How does an antibody grip a surface that offers so little grease? Our site is a loop rich in glutamine, flanked by helices that scatter positive and negative charges among a few aliphatic side chains. Polar groups like these are comfortable in water, and a binder has to repay them for the water it displaces.

The target is a bacterial MalT-like TPR region domain-containing protein, possibly just one domain of it: MAYGTLLRGWAIAAQGEGAEGIAQVRQGVVAHQATGAELHVPYFLSLLAEAYGEVGQPEEGLTLLVEALDRVNKTEERNWEAELHRRKGELLLIQQGQKVREAEECFRKALDTARRQQAKSLELRAAMSLSRLWQQQGKQEEAHQLLAEIYGWFTEGFDTADLKEAKVLLEELA

We start from this antibody Fv: VH: EVQLVESGGGLVQPGGSLRLSCAASEFTFSKDFISWVRQAPGKGLEWVSVINPYGGTYYADSVKGRFTISRDNSKNTLYLQMNSLRAEDTGVYYCARELLNRFDYWGQGTLVTVSS VL: DIQMTQSPSSLSASVGDRVTITCQASQDIEDYLNWYQQKPGKAPKLLIFDADRLYTGVPSRFSASGSGTDFTFTISSLQPEDIATYYCHQGDSSSMTFGQGTRLEIK

Modelled complex:
Amino acid sequence: MAYGTLLRGWAIAAQGEGAEGIAQVRQGVVAHQATGAELHVPYFLSLLAEAYGEVGQPEEGLTLLVEALDRVNKTEERNWEAELHRRKGELLLIQQGQKVREAEECFRKALDTARRQQAKSLELRAAMSLSRLWQQQGKQEEAHQLLAEIYGWFTEGFDTADLKEAKVLLEELA
Amino acid sequence: EVQLVESGGGLVQPGGSLRLSCAASEFTFSKDFISWVRQAPGKGLEWVSVINPYGGTYYADSVKGRFTISRDNSKNTLYLQMNSLRAEDTGVYYCARELLNRFDYWGQGTLVTVSS
Amino acid sequence: DIQMTQSPSSLSASVGDRVTITCQASQDIEDYLNWYQQKPGKAPKLLIFDADRLYTGVPSRFSASGSGTDFTFTISSLQPEDIATYYCHQGDSSSMTFGQGTRLEIK
Repeated sequence: MAYGTLLRGWAIAAQGEGAEGIAQVRQGVVAHQATGAELHVPYFLSLLAEAYGEVGQPEEGLTLLVEALDRVNKTEERNWEAELHRRKGELLLIQQGQKVREAEECFRKALDTARRQQAKSLELRAAMSLSRLWQQQGKQEEAHQLLAEIYGWFTEGFDTADLKEAKVLLEELA
Repeated sequence: EVQLVESGGGLVQPGGSLRLSCAASEFTFSKDFISWVRQAPGKGLEWVSVINPYGGTYYADSVKGRFTISRDNSKNTLYLQMNSLRAEDTGVYYCARELLNRFDYWGQGTLVTVSS
Repeated sequence: DIQMTQSPSSLSASVGDRVTITCQASQDIEDYLNWYQQKPGKAPKLLIFDADRLYTGVPSRFSASGSGTDFTFTISSLQPEDIATYYCHQGDSSSMTFGQGTRLEIK
């Protein structure tokens, strides 16, 4: 029940129905916590943070990511740590007063964390975020080199959203 | 290449309203931060408001509750609705594209005069 | 709000002179500082971003440095077309603020 509400909320927010999507993600998080379960709470907080980003409210999302990272440090459940850092960087770039240096640090930390964990899909996501930032900074060659190297490790899954997005970004960087 | 053209300025009495427009060309308007920055006669620059790519809006304290920023992506046009105007709102209003906390493209401005 | 203080508020210099303008932030803004040139009757133009990076198409006689709270803008050899008002601008906070400006004139 709680997982289904969370996934519907995220999908609704991604489709531009943000207020309803945020409400459903919040409802799912509350229902999950009410069962006394702490498992996956950092992941659910990251989904809610993404939903806030999709409605142009990155400050609320950043607050949630601080909480999520604190929970990772206390519980040492680190499966989602790379994605939490990556999402924090993304939200820092959406707010007014974009924290460009901090966002880059977040993306590099996400990349390093994913590499240590051998989490290739999360490494690809971190590389895409860093490459998009470098593109905006006029560092197209560096961005292309990073993303092409990591994209080249994949031999399957090219119909997934992440690899499709990576292909598009590589073509833009060329 | 990128051009921003403001319009809608004019003379208005205190307490009145104006709506400024900024027409954009040659870029994807919906993916950019677009700001209003104003300059009182003989004075410096003051940031007023911004709309982010996801529709989030931010305002300087001096205009909160009185000004509303919006955009129509189908027309590549930014708007600033200014209500309850005061003499201190007098100035040239620029629209500007914001990239990574800097204003890399500016319009030529439109003058707003608030006086009785 | 972060207060940005420029010095001097105005100056006169001769063609060929080295010109220096300073900007001080009321708190640490790392390198989130930009410099703009505004000629009379015209919109501002971006010259330098992130404290020391030259914007595309800006002549190399323009340079800047600094971090934290103290920043410096330099024209190595003043040209007649450099007559303008120069503004520093912090992009560190959501309430972006500009310095009061420095008017530059040719003797």

I use HC and LC for the heavy and light chains, each numbered sequentially from its first residue. Every structure and effect here is a prediction, and none rests on a binding measurement.

We begin in CDR-H3 with HC N101T, which is predicted to impair binding severely. The asparagine lies against target Gly97 and Gln98, hydrogen bonding to Gln98 through both backbone and side chain. Threonine yields no reliable model of the complex. Shorter and branched near the backbone, it probably cannot stand in for the amide, so we keep asparagine.

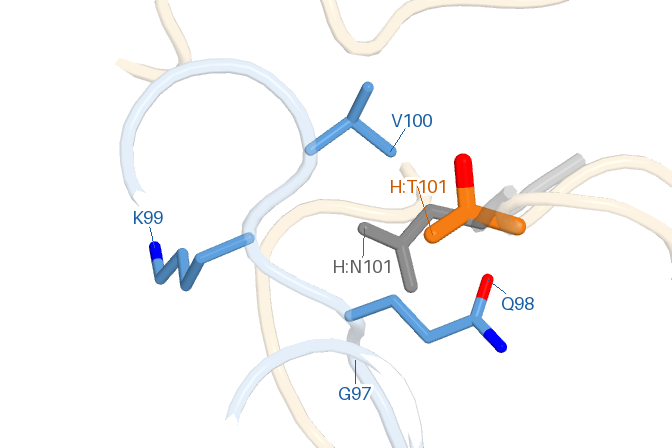
HC N101T beside target Gly97, Gln98, Lys99 and Val100, with the old side chain gray, the new one orange and target residues blue. Throughout, dashed lines are the polar contacts of just the one model drawn; the text counts only contacts that most of the models share.

With LC E30R in CDR-L1, predicted binding is far weaker. The glutamate forms a salt bridge with target Arg101, as does its neighbor LC Asp31. The mutant cannot be placed with confidence, but the likely trouble is that a positive charge replaces the arginine's partner. Glutamate stays.

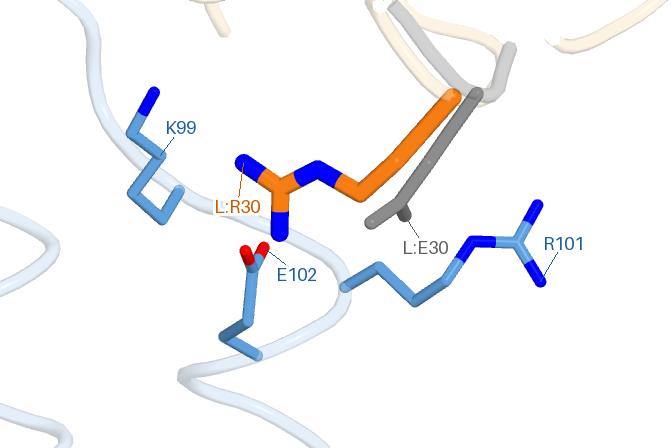
LC E30R, laid onto the earlier design's pose, with target Lys99, Arg101 and Glu102.

In CDR-H2, HC Y54K is predicted to improve binding. The tyrosine rests against target Glu54 and Ile94. Lysine preserves both contacts and adds a salt bridge to Glu54. Its methylene chain can apparently do the ring's packing job while its tip answers the charge. This becomes the best design so far, and we build on it.

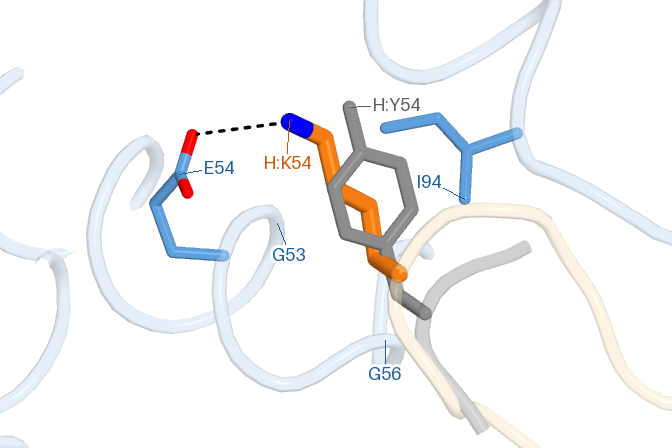
HC Y54K with target Gly53, Glu54, Gly56 and Ile94.

The HC L100Q mutant, in CDR-H3, is predicted to bind much more weakly. Leucine nestles against target Val100, Gln136 and Gln137, and its backbone hydrogen bonds to Gln98. Glutamine retains only the Val100 contact. Despite the glutamines around it, this spot seems to suit a compact nonpolar side chain, and leucine remains.

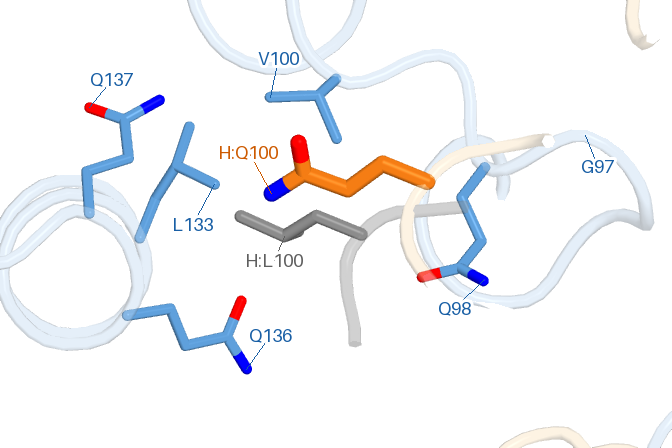
HC L100Q among target Gly97, Gln98, Val100, Leu133, Gln136 and Gln137.

Back in CDR-H2, HC N52H is predicted to be strongly deleterious. The asparagine hydrogen bonds to the backbone of target Ile94, and with histidine no dependable pose emerges. A backbone partner has little freedom to adjust, so a bulkier ring may simply miss the required geometry. We leave the asparagine in place.

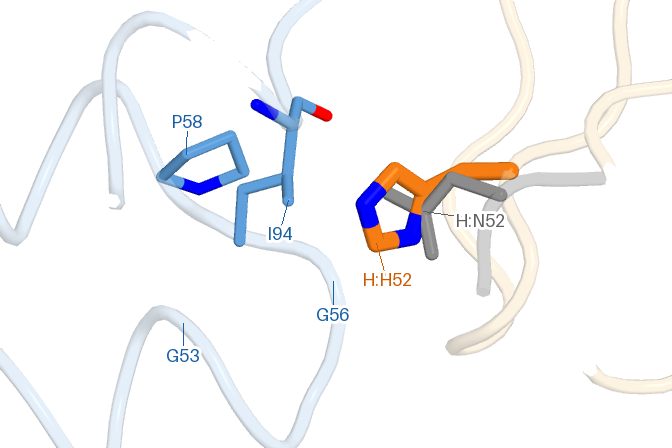
HC N52H near target Gly53, Gly56, Pro58 and Ile94.

For LC M96Q in CDR-L3, predicted binding is reduced. Methionine presses against target Gln96, whereas the new glutamine only grazes it. Elsewhere, HC Leu99 picks up target Gln136 and HC Asn101 lets go of Gly97. The nonpolar thioether probably makes a better cushion than an amide, and methionine is retained.

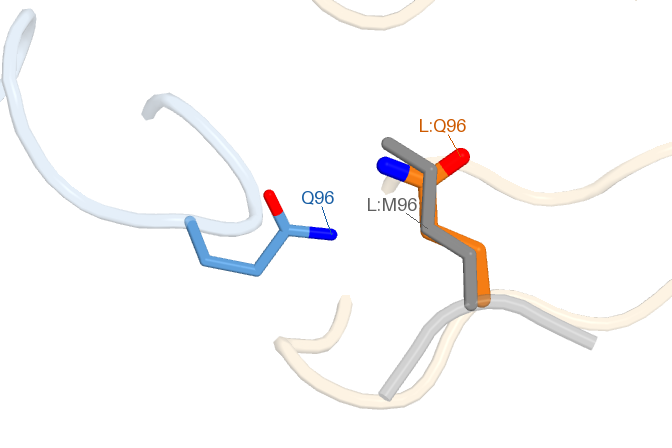
LC M96Q with target Gln96.

HC Y58E, in CDR-H2, is predicted to impair binding. Tyrosine hydrogen bonds to target Glu59 and lies against both Glu59 and Gln96. Glutamate gives all that up and puts a negative charge next to Glu59. Lost packing and repulsion plausibly both contribute, so tyrosine stays.

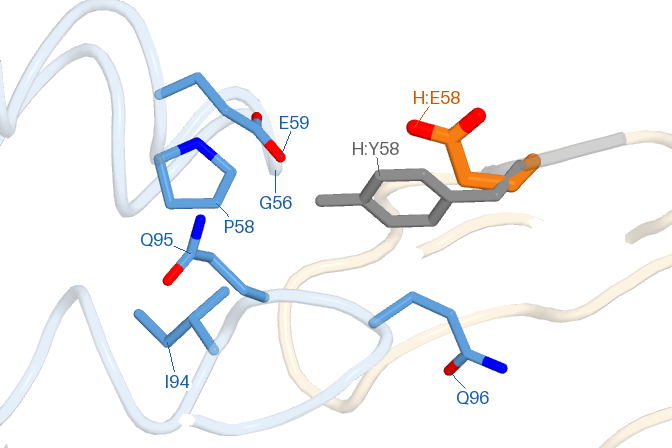
HC Y58E with target Gly56, Pro58, Glu59, Ile94, Gln95 and Gln96.

Now HC L100Y, for which predicted binding is weaker. Tyrosine keeps the backbone hydrogen bond to target Gln98 and the packing with Val100 and Gln136. It loses Gln137, but reaches Leu133 and adds a hydrogen bond to Gln136. That looks like a fair trade, so the contacts alone do not explain the result. Perhaps the rigid ring fits less comfortably than leucine, which we keep.

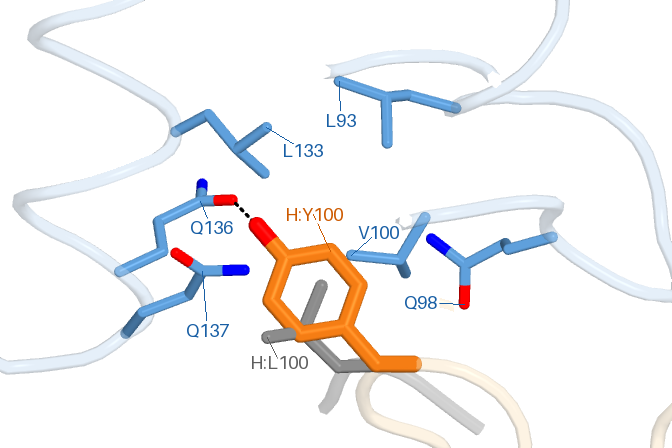
HC L100Y among target Leu93, Gln98, Val100, Leu133, Gln136 and Gln137.

HC K54R is predicted to be neutral. Arginine maintains the salt bridge to target Glu54 but drops lysine's packing against Glu54 and Ile94. Meanwhile HC Leu99 gains target Gln136 and HC Asn101 loses Gly97. Taking tyrosine, lysine and arginine together, I infer that positive charge is what counts here. We continue with lysine.

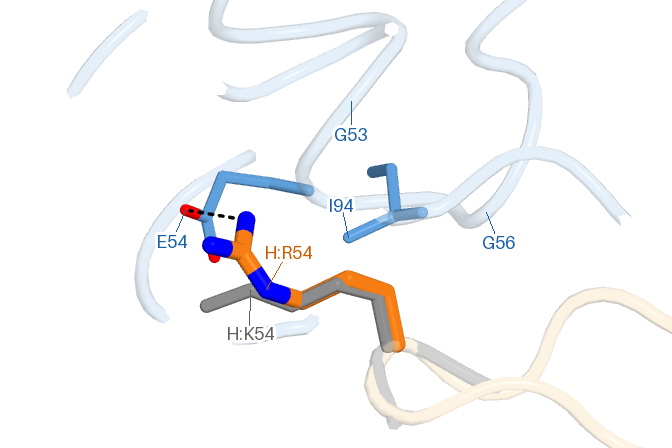
HC K54R with target Gly53, Glu54, Gly56 and Ile94.

The LC G91V mutant, in CDR-L3, is predicted to bind more tightly. Glycine and valine alike hardly reach target Gly97, so direct contact offers no explanation. The differences lie elsewhere: HC Leu99 meets target Gln136, HC Leu100 meets Leu133, and LC Tyr32 settles against Lys99, while HC Asn101 loses Gly97. Valine may steady the neighboring loops by filling space or restricting the backbone. This is now the best design so far.

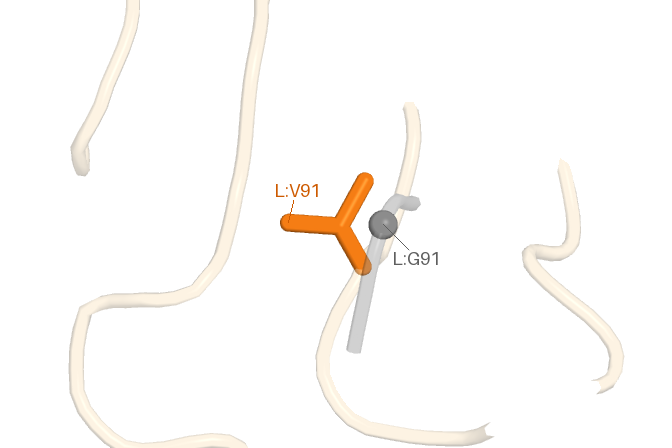
LC G91V, with no target residue close enough to be drawn.

When HC Y58R, HC L100F, LC E30H and LC Y32N are combined, predicted binding is greatly reduced. All of the replaced residues engage the target: HC Tyr58 at Glu59 and Gln96, HC Leu100 around Val100, LC Glu30 at Arg101, and LC Tyr32 at Lys99 and the Val100 backbone. The mutant has no trustworthy pose, and we cannot assign the loss to any single mutation. None is carried forward.

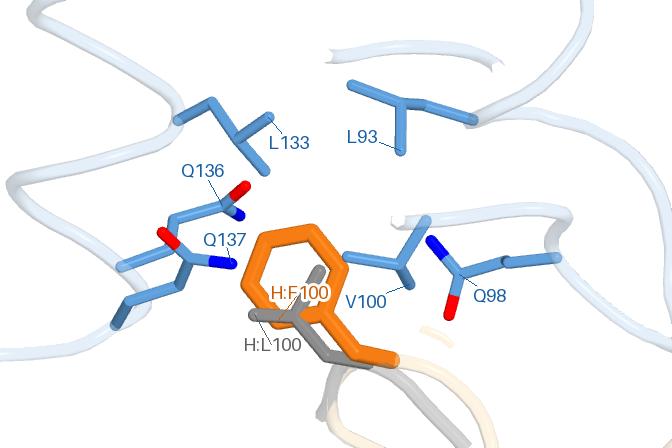
HC L100F, laid onto the earlier design's pose, with target Leu93, Gln98, Val100, Leu133, Gln136 and Gln137.

LC S94K, in CDR-L3, leaves predicted binding essentially unchanged. Serine and lysine both lean on target Gln96, and the added charge finds no salt bridge. The position seems tolerant, and the best design so far keeps its serine.

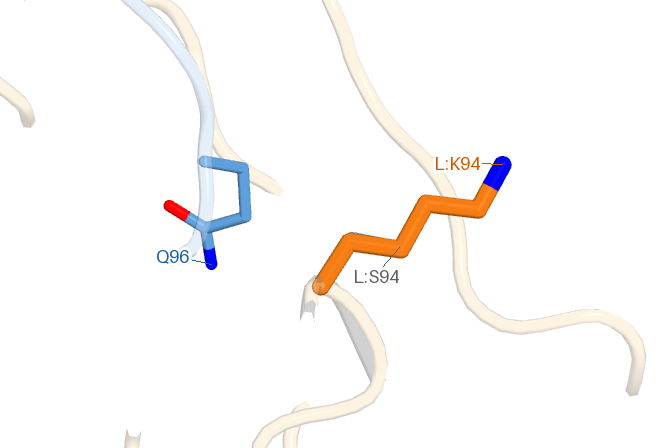
LC S94K with target Gln96.

We return to HC L100Y, this time with LC Val91 present, and the mutation is predicted to be deleterious. Tyrosine again hydrogen bonds to target Gln136 and gives up Gln137. Leucine now reaches Leu133 itself, so the ring gains nothing there, and HC Leu99 loses its contact with Gln136. In both backgrounds, an extra hydrogen bond apparently fails to make up for leucine's fit. Leucine stays.

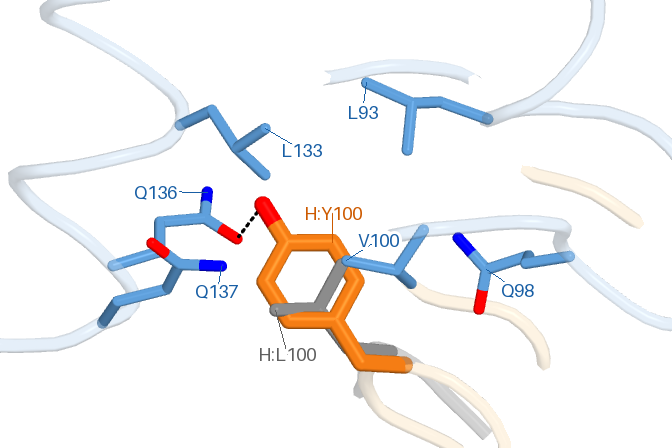
HC L100Y in the LC Val91 background, with target Leu93, Gln98, Val100, Leu133, Gln136 and Gln137.

Together, HC F29I, HC L99P, LC S93D and LC S94K are predicted to be beneficial. HC position 29, in CDR-H1, has no lasting target contact before or after. HC Pro99 gives up leucine's contact with target Gln136 and only brushes Gln98. LC Asp93 skims Gln96, Gly97 and Lys99, where serine skimmed just Gly97, and LC Lys94 still leans on Gln96.

Around them, the hydrogen bonds of CDR-H3 rearrange. HC Glu98 now bonds to target Gln96 and, through its backbone, to Gln98, while the backbones of HC Leu100 and Asn101 release Gln98. Proline could be reshaping the loop, but only LC S94K has been tried alone, with no predicted effect, so the credit belongs to the set. We keep all four.

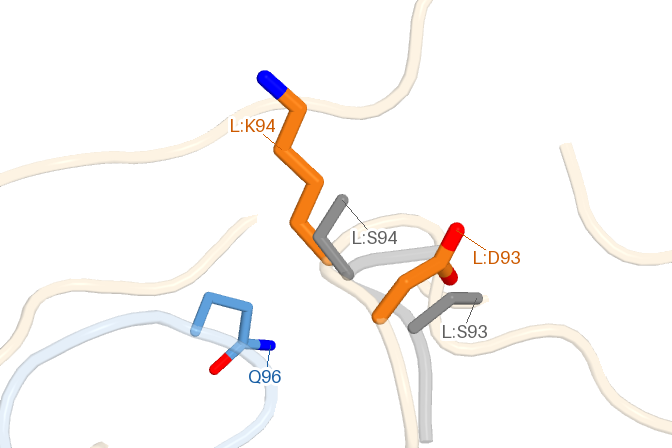
LC S93D and LC S94K with target Gln96.

That mutant is the best design overall. It carries HC F29I, Y54K and L99P with LC G91V, S93D and S94K. Its interface is modelled with confidence, and its predicted binding is much stronger than that of our starting antibody.

Here is its sequence: VH: EVQLVESGGGLVQPGGSLRLSCAASEFTISKDFISWVRQAPGKGLEWVSVINPKGGTYYADSVKGRFTISRDNSKNTLYLQMNSLRAEDTGVYYCAREPLNRFDYWGQGTLVTVSS VL: DIQMTQSPSSLSASVGDRVTITCQASQDIEDYLNWYQQKPGKAPKLLIFDADRLYTGVPSRFSASGSGTDFTFTISSLQPEDIATYYCHQVDDKSMTFGQGTRLEIK

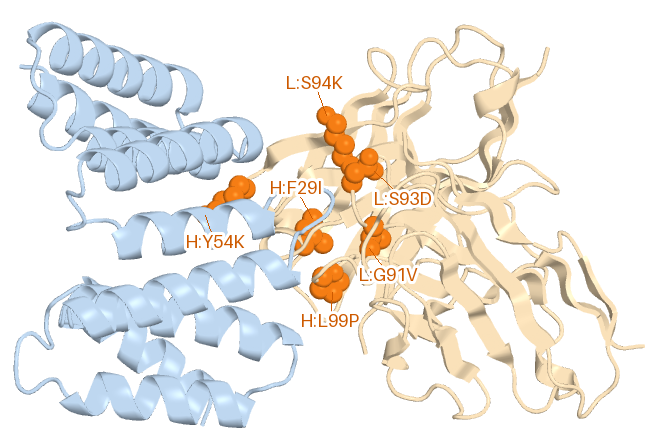
The whole final complex, with the target pale blue, the binder pale orange and the side chains that differ from the start as orange spheres.

So what does this target want? The predictions favor small amides that read its backbone, with HC Asn52 at target Ile94 and HC Asn101 at Gln98. They favor complementary charge: lysine or arginine at HC 54 for target Glu54, and glutamate at LC 30 for Arg101. For packing, they prefer HC Leu100 by target Val100 and Leu133, LC Met96 against Gln96, and HC Tyr58 at Glu59. Just behind the interface, valine is preferred to glycine at LC 91.

The final model also has LC Asp31 and Asp92 pairing with target Arg101 and Lys99, and HC Phe33, HC Glu98 and LC Tyr32 holding the central loop, though no mutant tests these individually.

The predictions argue against a positive charge facing target Arg101, a negative one facing Glu59, threonine or histidine in place of the respective asparagines, and glutamine where leucine or methionine packs. At HC 100, they favor leucine's fit even over tyrosine's extra hydrogen bond.